# Molecular recognition of a MafI immunity protein by a nanobody

The target was a MafI family immunity protein from Bernardetia, or possibly one domain of it: MIFSRKNETKNLINSIINQAANLGLSNQNIIEVKEFVEYNESGIALELIITQIYEYEIKINKSFYEDVERLAKKFKMEEDNYSFLIELITD

The starting binder was a nanobody of 124 residues: QVQLQQSGGGLVQAGGSLRLSCAASGRTSGYNIYGWFRQAPGKEREFVGGIRRVPGRTTYADSVRGRFTISRDDAKATVYLQMNSLKPEDTAVYYCATRRGGGSAEIEEDYGIWGQGTQVTVSS

Co-folded model of the target and the binder:
């Protein structure tokens, strides 16, 4: 597929959004995050997911954390911008 | 839209202290980074310090490290700049600003929302 790298990033953020919704991130946050992705602001979308999951103490699983970490690394985020989510892993 | 309302400031003798406030209102979700900048007469605006509200990490310019402290009050949606051991060279208009995203707090051009500015004058 000639689009694989750009599509891979879009597929990953969309997967993270769907997982966050299932984990209990609010509908308003999901709407805002999807709007950022639509306008090619997936870095802002990811940070909004990270900060809102932490603020509302939403429990997550290891697979979700690993997906967040993988995308954060693609965006060149420093580890301490997301690693605090480890506290919320329950599996 | 987010708006920032600044307060505090004024005239103080060298060695003194001031606390500046930056109150956010409106739709603040996604705005995790707040920065303080200052502009002295005839100079370019420069970074003073910033806070990443979640998880509460601060950073400071070398010229103010150890003298200035940034804090927050989430209930009031307010960020503070506590300025201690003030020097005449700290005289400037101080601005707070906020941005979305996970970038650096130091890059002035990344900030889209700015407060109105507050004059700080430090006399000898």
């Amino acid at each position: 597929m000639i689009f694989s790298r750009k599509n891979e990033t879009k597929n990953l953020i969309n997967s993270i959004i769907n997982q966050a919704a299932n984990l209990g991130l609010s509908n308003q946050n999901i709407i805002e995050v999807k709007e950022f992705v639509e306008y090619n602001e997936s870095g802002i979308a990811l940070e909004l997911i990270i900060t809102q999951i932490y603020e509302y103490e939403i429990k997550i699983n290891k697979s979700f954390y690993e997906d967040v970490e993988r995308l954060a690394k693609k965006f060149k985020m420093e580890e301490d911008n997301y690693s605090f989510l480890i506290e919320l892993i329950t599996d | 839209q987010v708006q920032l309302q600044q307060s505090g400031g004024g005239l103080v003798q060298a060695g003194g202290s001031l606390r500046l406030s930056c109150a956010a209102s409106g739709r603040t979700s996604g705005y995790n980074i707040y920065g303080w900048f200052r502009q002295a007469p005839g100079k370019e605006r420069e970074f003073v310090g910033g806070i990443r509200r979640v998880p509460g990490r601060t950073t400071y310019a070398d010229s103010v490290r150890g003298r200035f402290t940034i804090s927050r009050d989430d209930a009031k949606a307010t960020v503070y700049l506590q300025m201690n051991s003030l020097k005449p060279e700290d005289t400037a208009v101080y601005y707070c600003a906020t941005r979305r995203g996970g970038g650096s707090a130091e890059i002035e051009e990344d900030y889209g929302i700015w407060g109105q500015g507050t004059q700080v004058t430090v006399s000898s």

The site was largely helical, with acidic Glu32, Glu47 and Glu55 among hydrophobic residues such as Phe36, Ile44 and Phe84. The nanobody approached it with the loops CDR1, CDR2 and CDR3. Residues are numbered sequentially along each chain, without an antibody scheme. All structures and effects described here were computed, with outcomes judged at the predicted interface, and none was measured.

## The charged contacts and their neighbours

The first variant combined Arg53Lys and Pro55Thr in CDR2. Arg53 had formed a salt bridge with target Glu55, and Pro55 had rested against target Phe84. Binding was predicted to be weaker than for the starting design. No reliable pose emerged, but lysine's different reach or the loss of proline's rigidity may have mattered.

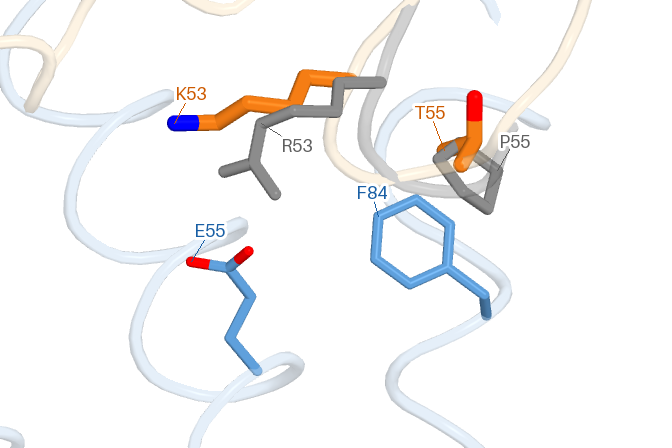
Arg53Lys and Pro55Thr are overlaid near target Glu55 and Phe84, with old side chains gray, new ones orange and target residues blue. Each close-up shows one of several predicted models, with close polar atoms joined by dashes; only those that persist from model to model count as bonds in the text.

Arg27Lys in CDR1 came with Gly101Arg in CDR3. Arg27 had paired with target Glu32, while Gly101 had grazed target Ile44 and Glu47. The computed result was a loss relative to the starting design. The binding mode was uncertain, although arginine may have been too large for the glycine's place.

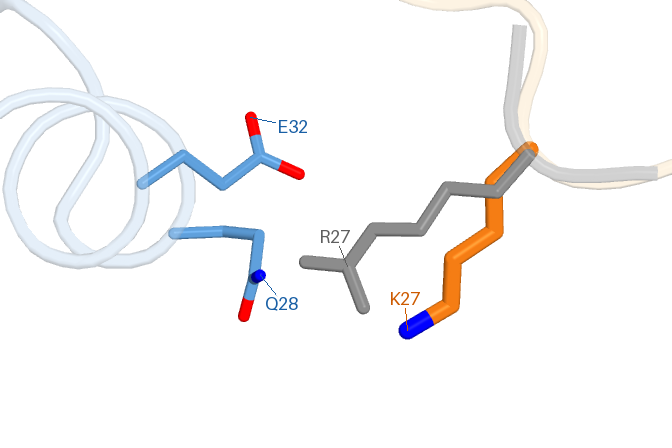
Arg27Lys is overlaid near target Gln28 and Glu32.

Arg53Asn and Arg100Phe replaced the partner of target Glu55 and a CDR3 side chain lying against target Phe36 and Ile44. Predicted affinity decreased, and the complex could not be modelled with confidence. Removing positive charges plausibly suited this acidic surface poorly.

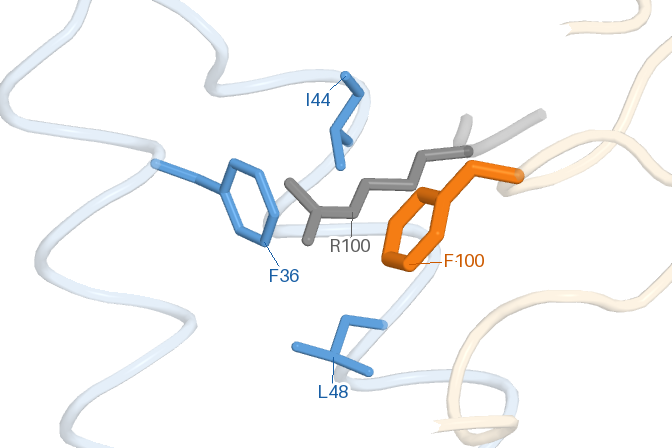
Arg100Phe is shown with target Phe36, Ile44 and Leu48.

Arg53Lys was next paired with Gly102Gln, altering the bridge to target Glu55 and a glycine whose backbone hydrogen-bonded to target Glu47. This variant was expected to bind more weakly, and its placement was unresolved. Lysine kept the charge but lacked arginine's broad hydrogen-bonding group, though glutamine could equally have been responsible.

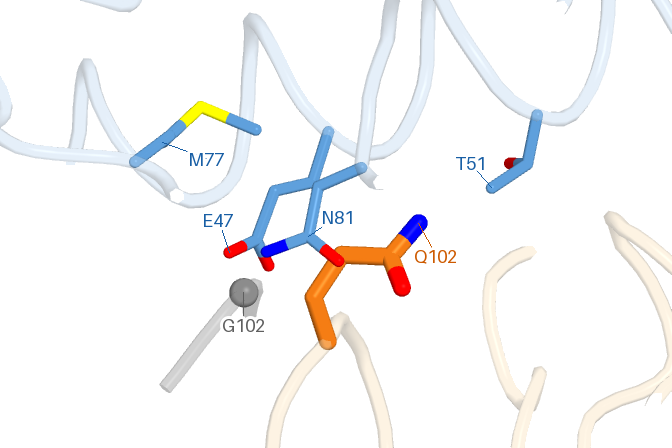
Gly102Gln is shown with target Glu47, Thr51, Met77 and Asn81.

Arg27Pro and Arg100Lys changed the residues that met target Glu32 and target Phe36 and Ile44, respectively. The model returned a large loss and no dependable pose. Proline could not form a salt bridge and may have distorted CDR1, but its effect was not separated from the lysine's.

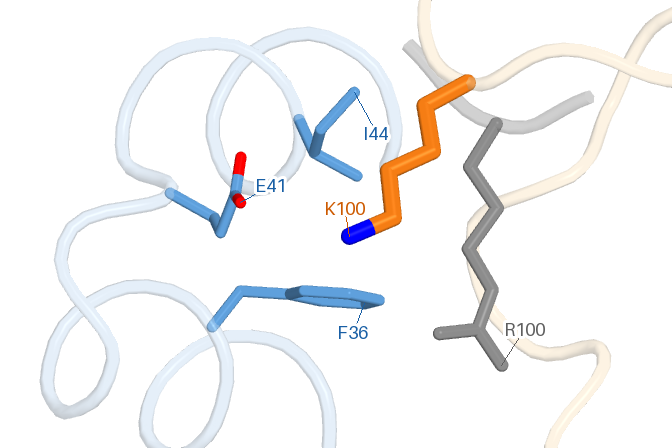
Arg100Lys is shown with target Phe36, Glu41 and Ile44.

Asn32Ile accompanied Pro55Thr. Asn32 had hydrogen-bonded to target Glu47 and touched target Thr51, while Pro55 had met target Phe84. Computed affinity fell, leaving the geometry in doubt. Isoleucine offered no side-chain donor to the glutamate, and threonine may have loosened CDR2.

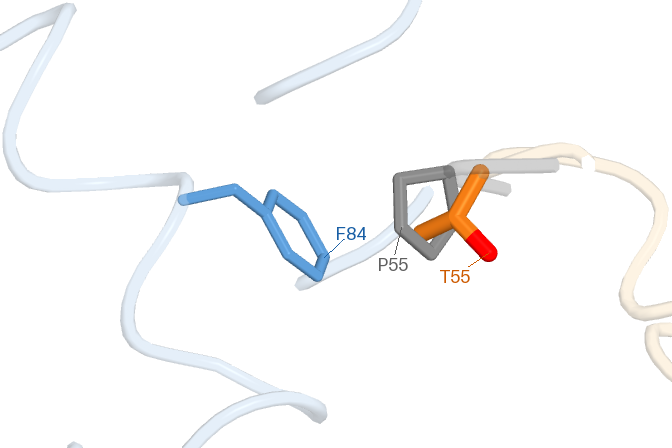
Pro55Thr is overlaid beside target Phe84.

Arg52Ser and Gly101Arg replaced residues in only faint contact, the former with target Asn81 and the latter with target Ile44 and Glu47. Much weaker binding was predicted, without a trustworthy pose. Those light contacts did not explain so large an effect. The starting design remained the best design so far.

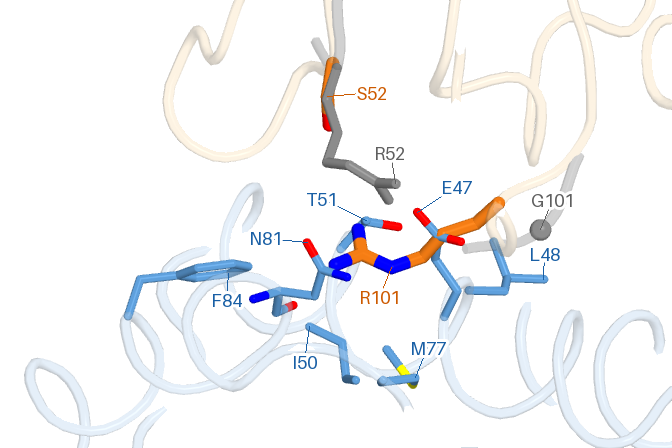
Arg52Ser and Gly101Arg are overlaid near target Glu47, Thr51 and Asn81.

## CDR1 and CDR3 around target Phe36 and Glu47

Gly30Ser added a small side chain to a CDR1 residue that had only brushed target Leu48. The computed result was a large gain, making this the best design so far. Ser30 lay against target Phe36, and binder Arg57 gained a hydrogen bond to the backbone of target Asp80. Serine probably filled a small gap while restraining the loop.

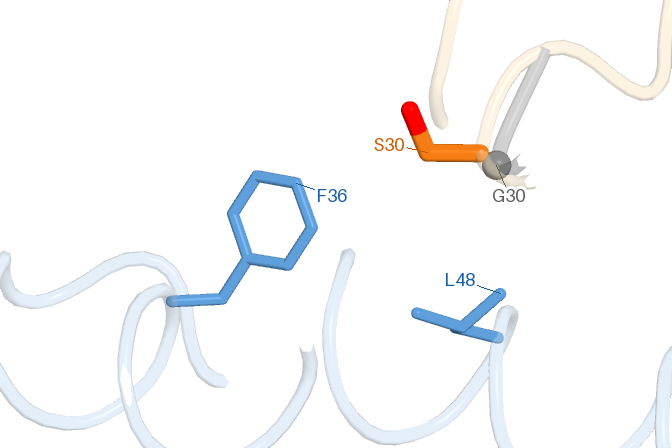
Gly30Ser is shown with target Phe36 and Leu48.

On that background came Ser29Ile and Gly102Pro. Ser29 had hydrogen-bonded to target Glu32, and the Gly102 backbone to target Glu47 and Asn81. Predicted affinity increased, and both replacements were carried forward. Ile29 packed against target Gln52 and Pro102 against target Gly43, Glu47 and Met77, while binder Arg100 left target Phe36. Added packing and a stiffer CDR3 may have outweighed the lost hydrogen bonds, though neither replacement could be credited alone.

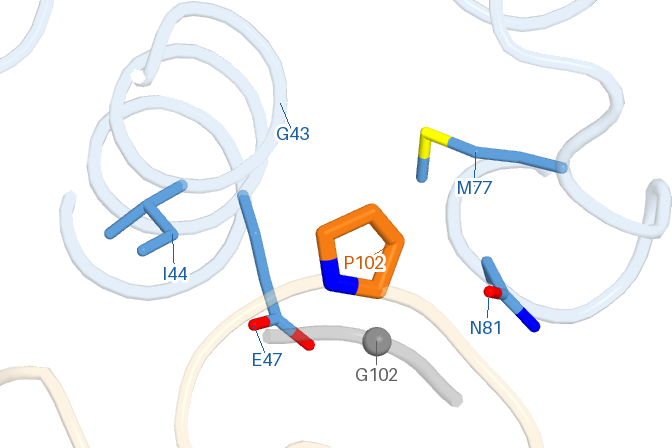
Gly102Pro is shown with target Gly43, Glu47, Met77 and Asn81.

Ile29Leu altered the contact with target Gln52, and Gly101Ser a residue whose backbone now hydrogen-bonded to target Glu47. The variant was expected to bind far more weakly than the best design so far. No convincing pose was found. Position 101 may have required a conformation that only glycine adopts easily, or leucine's different branching may have fitted poorly.

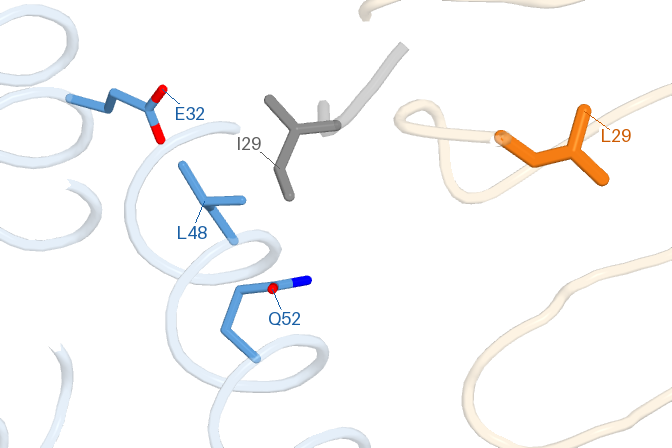
Ile29Leu is overlaid near target Glu32, Leu48 and Gln52.

Ser30Met lengthened the side chain facing target Phe36. Modelling gave a large loss. Met30 still reached Phe36, but binder Asn32 no longer packed against target Thr51. Since serine had also surpassed glycine, the space seemed to suit a small side chain, with a long one perhaps displacing CDR1.

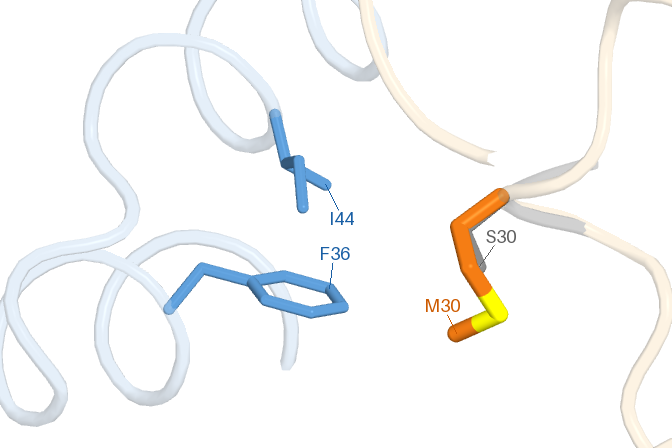
Ser30Met is shown with target Phe36 and Ile44.

## The contacts with target Phe84, Ile44 and Met77

Pro55Lys and Arg100Asn replaced a ring lying against target Tyr54 and Phe84 and a long side chain lying against target Ile44. Predicted affinity dropped sharply, and the pose was uncertain. Both replacements put polar residues against hydrophobic partners, which may have cost packing.

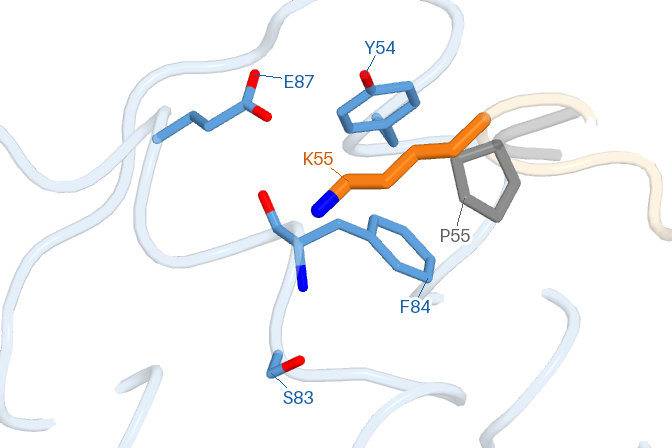
Pro55Lys is overlaid near target Tyr54, Phe84 and Glu87.

Pro102Tyr placed an aromatic ring where proline had met target Gly43, Glu47 and Met77. Weaker binding was predicted. Tyrosine retained those partners and added target Asn81, but binder Asn32 lost its packing against target Thr51. Greater bulk or a freer backbone may have shifted the fit.

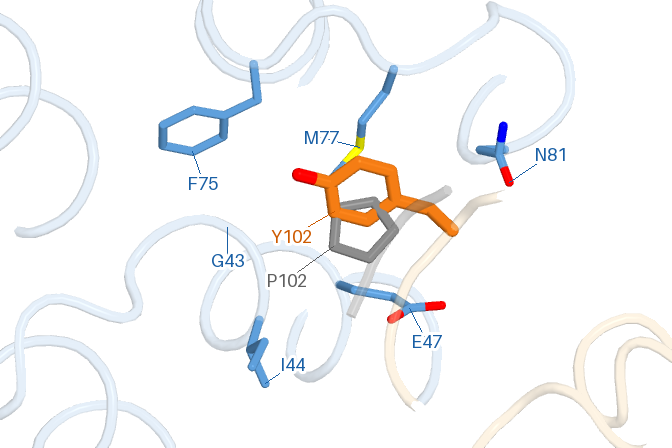
Pro102Tyr is shown with target Gly43, Glu47, Met77 and Asn81.

Pro102Asn put a small polar residue at the same position. The computed outcome was a loss relative to the best design so far. Asn102 made a backbone hydrogen bond to target Glu47 and packed against it, Met77 and Asn81. Binder Arg100 gained a salt bridge to target Glu41, but binder Arg27 lost its bridge to target Glu32. Together with the tyrosine result, this suggested that proline's constrained shape helped seat the whole binder.

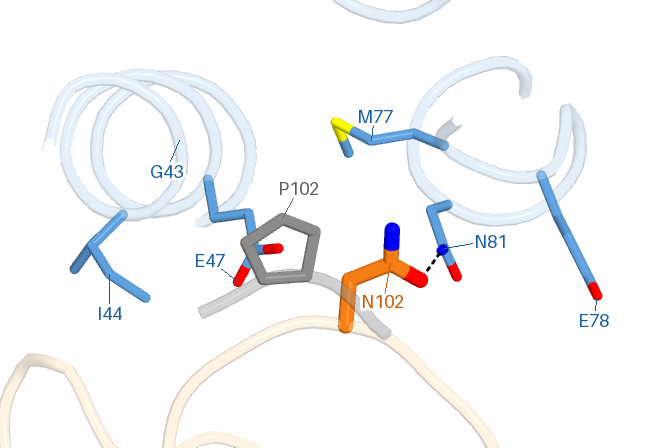
Pro102Asn is shown with target Gly43, Glu47, Met77 and Asn81.

Arg100Val and Pro102Phe together changed the CDR3 contacts with target Ile44 and with target Gly43, Glu47 and Met77. Modelled affinity decreased greatly, with no credible pose. Valine lacked arginine's reach and charge, and phenylalanine lacked proline's constraint, so either could have contributed.

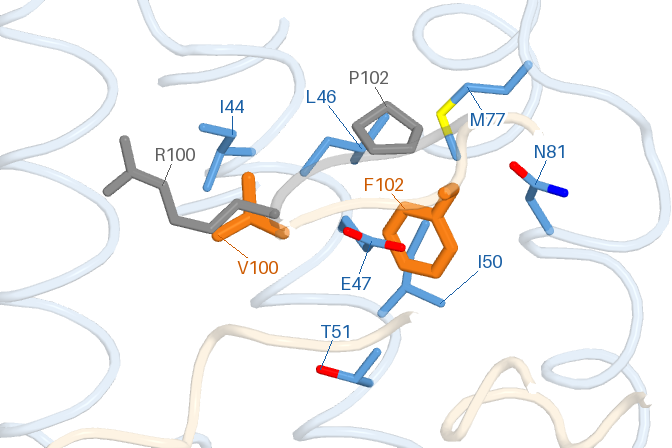
Arg100Val and Pro102Phe are overlaid near target Ile44, Glu47 and Met77.

## The loop flanks and target Glu47 and Asp80

Tyr34Phe changed a CDR1 residue without a stable target contact, while Gly101Phe changed the backbone partner of target Glu47. Binding was predicted to be much weaker. Phe34 likewise made no lasting contact, Phe101 only skimmed Glu47, and binder Arg27 lost its bridge to target Glu32. The missing backbone bond was consistent with a preference for glycine, although Tyr34Phe was not excluded as a cause.

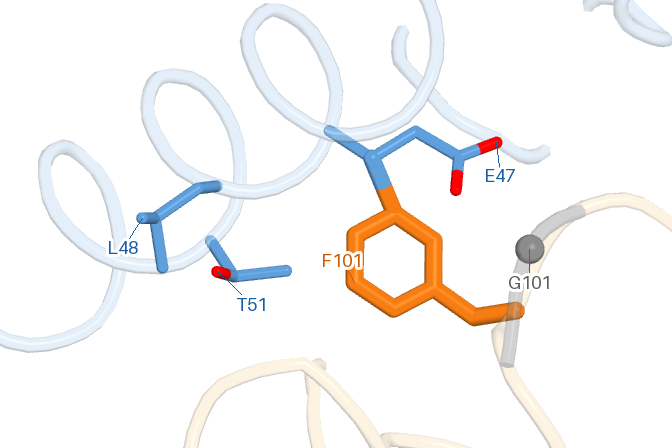
Gly101Phe is shown with target Glu47, Leu48 and Thr51, with the old binder laid onto the new pose.

Arg57Thr removed a CDR2 side chain that had packed against and formed a salt bridge with target Asp80. It came with Arg99Gly in CDR3, where the arginine had no persistent target partner. The computed result was a large gain, and both replacements were kept. Neither new residue held a steady target contact, so the contacts did not explain the gain. A change in loop conformation was possible, and the bridge to Asp80 appeared dispensable in this combination.

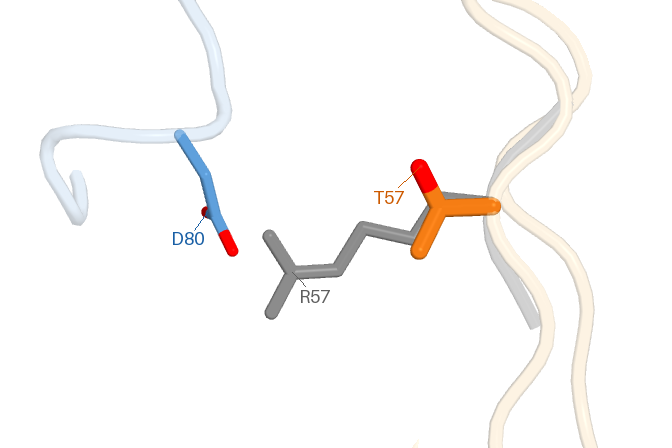
Arg57Thr is shown beside target Asp80.

## The assembled interface

The overall best design carried Ser29Ile, Gly30Ser, Arg57Thr, Arg99Gly and Gly102Pro. It had a confidently modelled interface and was predicted to bind far better than the starting design.

Its sequence was: QVQLQQSGGGLVQAGGSLRLSCAASGRTISYNIYGWFRQAPGKEREFVGGIRRVPGTTTYADSVRGRFTISRDDAKATVYLQMNSLKPEDTAVYYCATGRGPGSAEIEEDYGIWGQGTQVTVSS

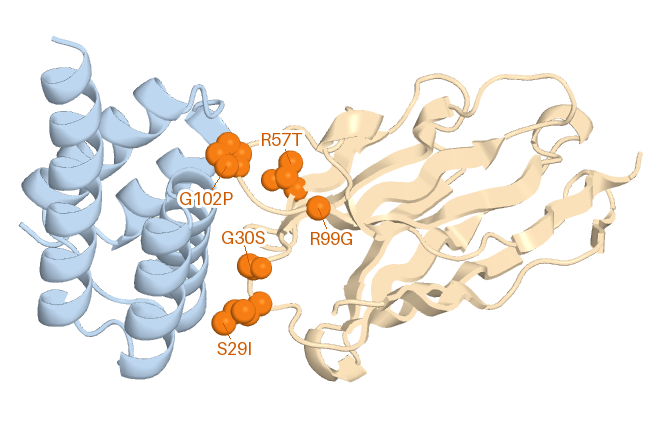
The whole complex is shown with the target pale blue, the binder pale orange and side chains that differ from the start as orange spheres.

The predictions favored binder arginines at 27, 52 and 53, facing target Glu32, Glu47 and Glu55, respectively, with Arg52 also bonding to target Asn81. Packing came from binder Ile29 against target Leu48 and Gln52, Asn32 against target Thr51, Val54 and Pro55 against target Tyr54 and Phe84, and the long Arg100 against target Ile44. Most of these preferences rested on paired replacements, and Val54 was never varied.

The clearest predicted preferences were for a small serine at binder position 30 against target Phe36, and for proline over tyrosine or asparagine at 102 against target Gly43 and Met77. Glycine at 101, bonding through its backbone to target Glu47, was also favored, as were Thr57 and Gly99 together. Binder Asp74 lay near the like-charged target Glu55, an untested possible liability. Overall, the predictions favored compact, well-seated loops, and argued against bulk at 30, 101 or 102 and against giving up the prolines or the arginines facing the glutamates.